Designing a minibinder against ribosomal protein eL33

A tyrosine ends the chain of the target, large ribosomal subunit protein eL33 from the TACK group of archaea, and offers an aromatic ring near a patch of isoleucines and charged side chains. These structures and binding outcomes are all computational estimates, and none has been measured.

Target: MSITVLKGSTGIIINYRRAKHDQKTNEILIKFPGINSEKTAAKLIGKKIIWESPKGKRIKGKIVATHGKKGTLRARMEKGIPGEAIGGQVILY

Starting binder, 68 residues: SRAREIAEAMSDAELERAMSLALRYVAKYGIPVTEDEEEYEAQLARYMSKEMRELILAIFDEDDRRFP

Modelled complex:
């Protein structure tokens, strides 16, 4: 019927969502393996995510929109994400 | 449930440590989102016991309740 999204599932931070004149480090693009369409990705809008640094600092965020047709998602984090987090993991919680 | 009771009884400091451990545990396996609930449950069972999963989820829920 619909996608099963369970807490603990992981996604990958692809990059910041860039604006040519203004870069907001708290807006990121993420990809969850197994989600490959905009329709399926839209079911994750509103879900909470968390990123944890190697030192244990946690930054929470929320999926806010789809991005493109291949399942990429846009998330808004409560604080700016450091550059070292790009390519790292977020966890649905 | 037992897992929920354990999480609710944790101090803030204990919950902070439990959250870090829980996050590292699930990140190690990279559990994917799937459109097939049976496949998801089968994949999850390969990496953690039902009891461990219930505890991790209870820790996540309690953290979200205390620190939304």
């Amino acid at each position: 019927m619909s996608i099963t999204v369970l807490k603990g599932s992981t996604g990958i931070i692809i990059n910041y969502r860039r604006a040519k004149h203004d870069q907001k480090t708290n807006e990121i693009l993420i990809k969850f393996p197994g989600i490959n369409s905009e329709k399926t990705a839209a079911k994750l809008i509103g879900k909470k995510i968390i990123w944890e640094s190697p030192k244990g600092k946690r930054i929470k965020g929320k999926i806010v929109a789809t991005h493109g047709k291949k399942g990429t998602l846009r998330a808004r984090m409560e604080k700016g994400i450091p550059g070292e987090a790009i390519g790292g993991q977020v966890i649905l919680y | 449930s037992r897992a929920r009771e354990i999480a609710e009884a944790m101090s803030d400091a204990e919950l902070e440590r439990a959250m870090s451990l829980a996050l590292r545990y699930v990140a190690k396996y990279g559990i994917p989102v799937t459109e097939d609930e049976e496949e998801y449950e089968a994949q999850l069972a390969r990496y953690m016991s039902k009891e461990m999963r219930e505890l991790i989820l209870a820790i996540f829920d309690e953290d979200d309740r205390r620190f939304p």

Initially, the binder's second helix lies against target I50, E52, R58 and I91, the following loop meets target I3, T10, F32 and I35, and the fourth helix reaches target K7, K60 and that tyrosine, Y93. Each candidate makes substitutions in the template, the best binder so far, and is compared with it.

What does M19→Q + I31→L do? Prediction: the candidate scores far below the template. Binder M19 rests against target R58, and the backbone of binder I31 hydrogen-bonds to target T10. The candidate has no reliable placement, so neither substitution can be singled out.

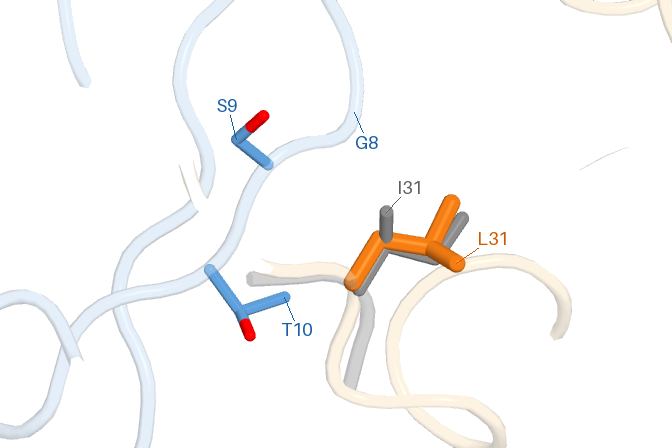
Binder I31→L beside target G8, S9 and T10, with the old side chain gray, the new one orange and target residues blue. Each close-up shows one of several predicted models, with close polar atoms joined by dashes; the discussion ignores those that don't recur across predictions.

How does L23→V + Y40→M + D63→L + F67→Q fare? Prediction: it scores below the template. Binder L23 touches target I50, E52, R58 and I91, binder Y40 touches target L6, and binder D63 and F67 both bond to target K60. With all four replaced, the binding position becomes uncertain.

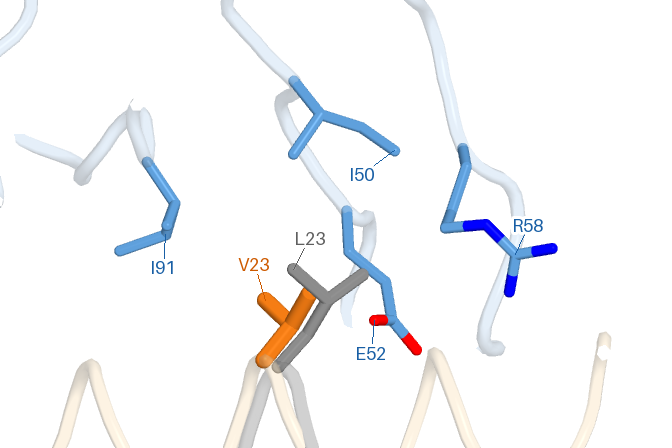
Binder L23→V with target I50, E52, R58 and I91.

What about S20→W + E37→R? Prediction: the pair is computed to be highly favorable and becomes the template. Binder S20 hydrogen-bonds to target E52 and R58, whereas tryptophan lies against target I50, R58, K60 and Y93. Its broad ring plausibly suits both nonpolar groups and the carbon stems of charged side chains. Binder position 37 moves from target T4 to V5, and the whole binder shifts, bringing its L23 to target K7 and Y93. The two substitutions share the credit.

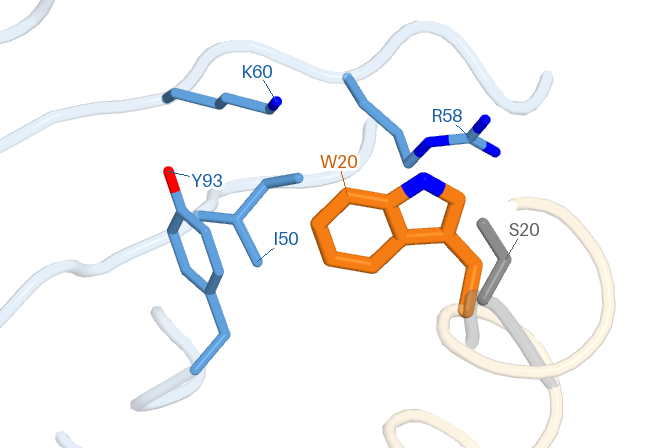
Binder S20→W, with the binders superimposed, near target I50, R58, K60 and Y93.

Next, what comes of L23→K + F60→M? Prediction: this scores far below the template. Binder L23 contacts target K7, I91 and Y93, and binder F60 also leans on target K7. No dependable arrangement emerges, perhaps because the new lysine puts charge in a largely nonpolar spot beside another lysine, though losing the ring may matter too.

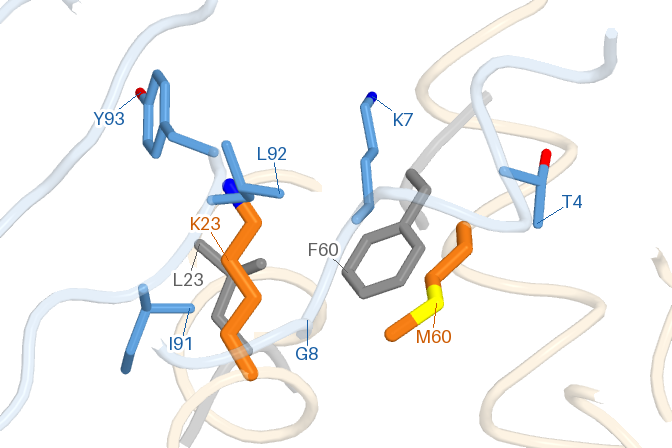
Binder L23→K + F60→M among target T4, K7, G8, I91, L92 and Y93.

And L23→V alone? Prediction: it scores above the template and is carried forward. Valine gives up target K7 but keeps I91 and Y93. Elsewhere, binder D64 gains a hydrogen bond to the backbone of target T4, and binder R24 no longer crowds the like charge of target R58. A smaller nonpolar side chain may let the helix settle more comfortably. The earlier candidate containing this valine had three other substitutions and a different template.

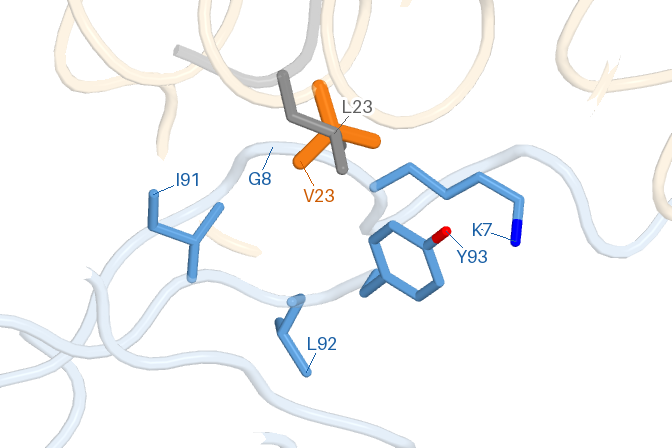
Binder L23→V near target K7, G8, I91, L92 and Y93.

Where does W20→S + P32→Y + R37→E + D64→A lead? Prediction: the set is computed to be strongly unfavorable, with no trustworthy placement. It undoes the earlier successful pair, including the binder tryptophan now covering target I50, E52, R58 and I91. It also removes binder D64's side-chain bonds to target T4 and K7, while binder P32 only grazes target S9. Any of these changes could contribute.

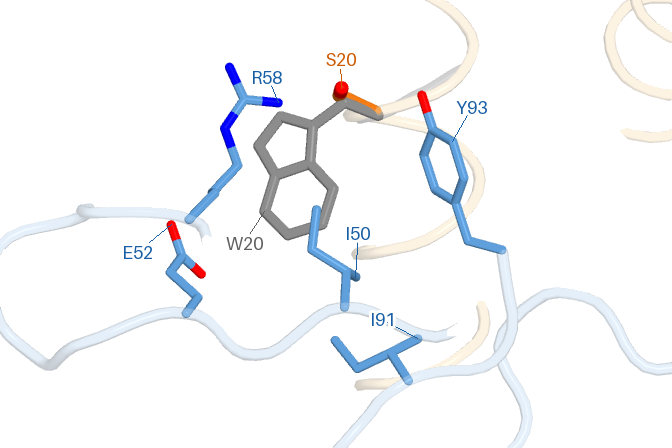
Binder W20→S, with the binders superimposed, near target I50, E52, R58, I91 and Y93.

What happens with I31→Y? Prediction: the candidate scores far below the template. Binder I31 hydrogen-bonds through its backbone to target S9, which tyrosine merely brushes, and binder D64 loses its bond to the target T4 backbone. The larger ring may disturb the loop's fit.

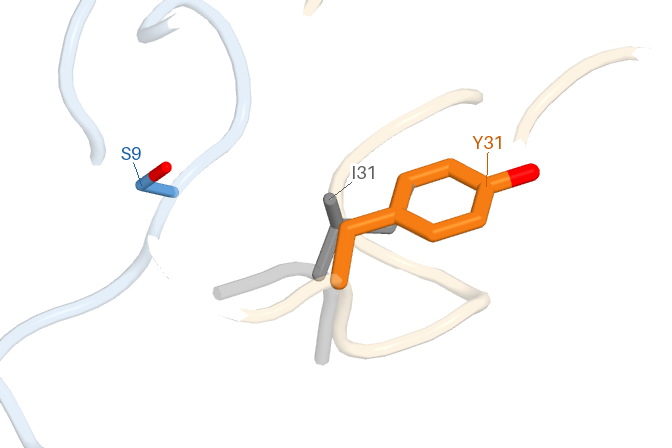
Binder I31→Y beside target S9.

How about R24→L + F60→K? Prediction: together they are computed to be very unfavorable, leaving the binder's position unresolved. Binder R24's salt bridge to target E52 is removed, as is the binder F60 ring lying on target T4 and K7. Repulsion between the new lysine and target K7 is one possible cause.

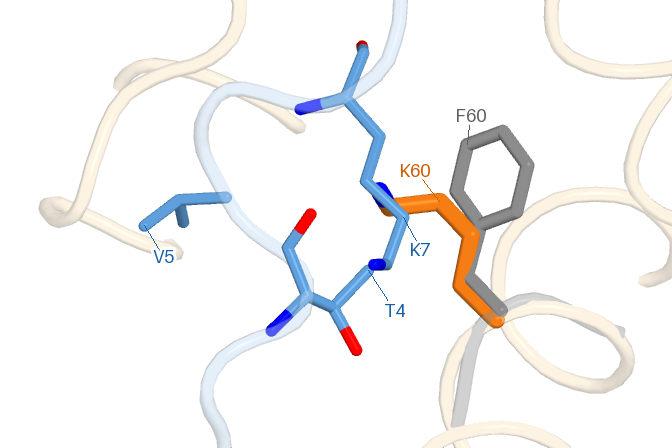
Binder F60→K, with the binders superimposed, near target T4, V5 and K7.

What is the effect of T34→S? Prediction: it scores below the template. Either side chain only skims target V5 and L6, so local contacts explain little. However, binder D61 and D64 lose hydrogen bonds to target T4, suggesting that the branched threonine helps position the binder indirectly.

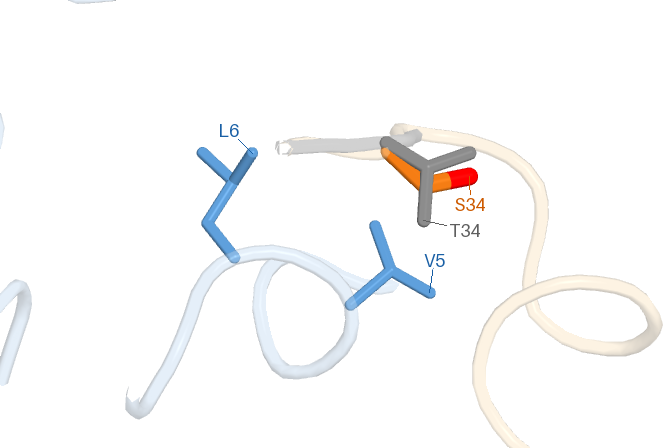
Binder T34→S near target V5 and L6.

What follows from W20→S + A27→R? Prediction: the result scores far below the template and has no clear placement. The binder loses its tryptophan's broad contact, while a long, charged arginine replaces the small alanine against target I91. Lost packing, crowding or both could be responsible.

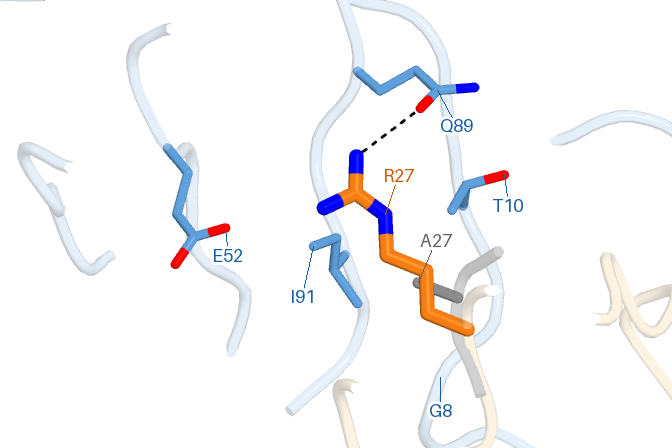
Binder A27→R among target G8, T10, E52, Q89 and I91.

And Y40→I + D61→L? Prediction: the candidate scores about level with the template, which stays. Binder Y40 touches target V5 and hydrogen-bonds to the target K7 backbone, while isoleucine touches target V5 and L6. Binder position 61 loses its bond to target T4, but binder V26 and I31 gain target L6. New nonpolar contacts may offset the lost ones.

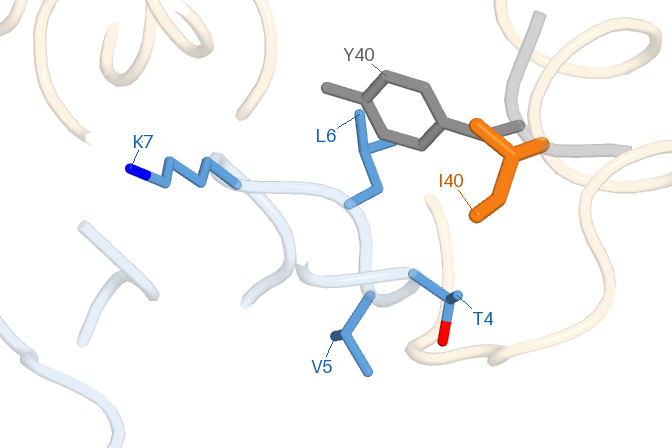
Binder Y40→I with target T4, V5, L6 and K7.

What does V33→N bring? Prediction: it is computed to be strongly unfavorable. Binder V33 nestles against target F32 and I35. Asparagine instead touches target L6 and hydrogen-bonds to target S9 and the P33 backbone, while binder I31 and D64 each lose a hydrogen bond. The new polar contacts apparently cannot replace a snug hydrophobic fit.

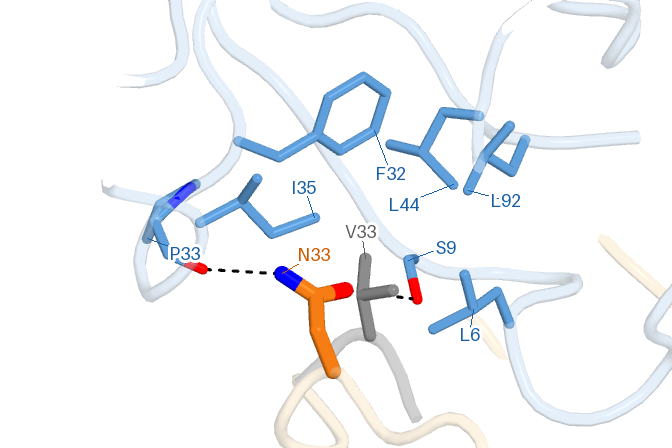
Binder V33→N among target L6, S9, F32, P33, I35, L44 and L92.

How does E5→R + M19→Q + R24→F + D63→E compare? Prediction: it scores above the template, and all four substitutions are kept. At binder position 24, a salt bridge to target E52 gives way to a ring against target E52, R58 and I91, while binder W20 leaves E52 and R58 for target K60. Binder M19 touches target K7 and Y93, whereas glutamine both touches and hydrogen-bonds to K7. Binder R5 has no lasting contact, and binder E63 only grazes target K7. Positions 19 and 24 look the likeliest contributors, but neither is isolated.

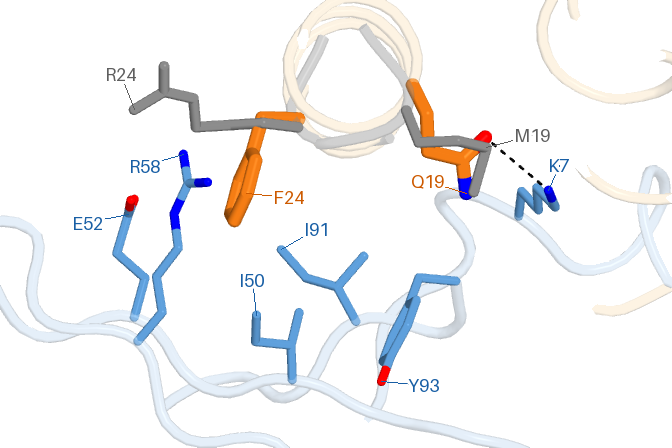
Binder R24→F + M19→Q with target K7, I50, E52, R58, I91 and Y93.

What about T34→G + D64→L? Prediction: this pair scores far below the template. Binder D64 hydrogen-bonds to target S2, I3 and T4 and forms a salt bridge with target K7. Leucine's side chain can do neither, and glycine may loosen the loop. The binder lands differently, with its L64 on target I14 and L29 and its G34 near target E84.

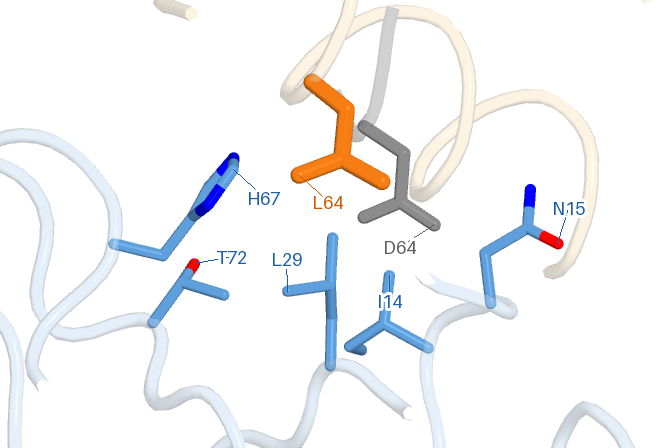
Binder D64→L, with the binders superimposed, near target I14, N15, L29, H67 and T72.

What does Y40→Q do? Prediction: it is computed to be unfavorable. Glutamine touches target L6 but gives up tyrosine's contact with target V5 and its bond to the target K7 backbone. Binder R37 also leaves target V5, and gains elsewhere fall short. Since the isoleucine candidate holds level, nonpolar contact with V5 may matter more than the hydrogen bond.

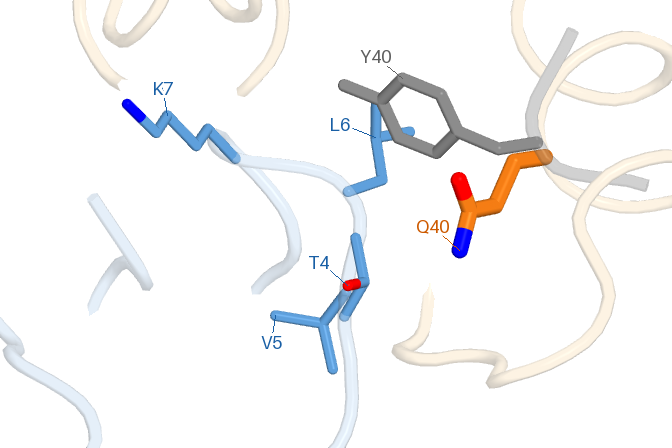
Binder Y40→Q with target T4, V5, L6 and K7.

And V26→S? Prediction: the candidate scores far below the template. Binder V26 sits against target G8, which serine hardly reaches, and binder D64 loses a hydrogen bond to target T4. Glycine has no side chain, so the binder probably has to supply the bulk that fills this space.

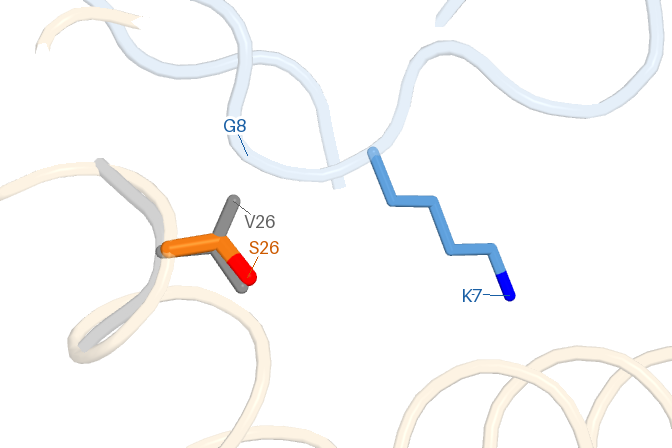
Binder V26→S near target K7 and G8.

The best design carries E5→R + M19→Q + S20→W + L23→V + R24→F + E37→R + D63→E. It scores far above the starting binder, and its interface is predicted with confidence.

Final binder: SRARRIAEAMSDAELERAQWLAVFYVAKYGIPVTEDREEYEAQLARYMSKEMRELILAIFDEEDRRFP

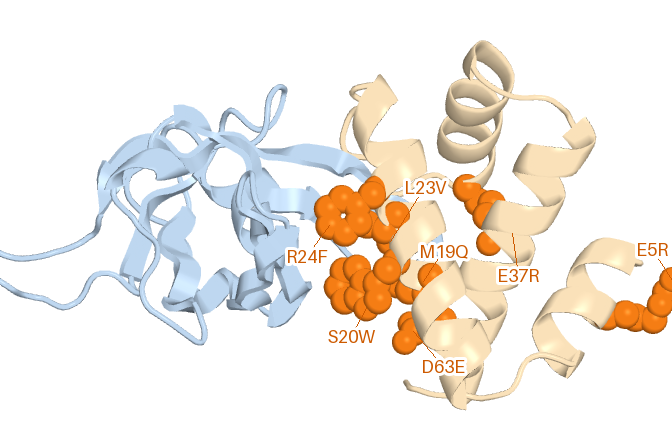
The final complex, with the target pale blue, the binder pale orange and side chains that differ from the start as orange spheres.

Against this target, the predictions favor aromatic rings at binder positions 20 and 24, covering target I50, E52, R58, K60, I91 and Y93, although both arrive alongside other substitutions. They favor compact nonpolar side chains nearby: binder V23 on target Y93, binder V26 and A27 on target G8, and binder V33 on target F32 and I35. Binder position 40 appears to suit nonpolar bulk against target V5.

The main polar anchor in the models is binder D64, whose carboxylate engages target S2 through T4 and K7, with binder Q19 and F60 also meeting K7. Its bonds to target T4 weaken in several lower-scoring candidates, even when the substitution lies elsewhere. The predictions therefore favor keeping that aspartate and the loop's I31 and T34, and avoiding polar replacements at binder 26, 33 and 40 and, less certainly, positive charges at 23, 27 and 60.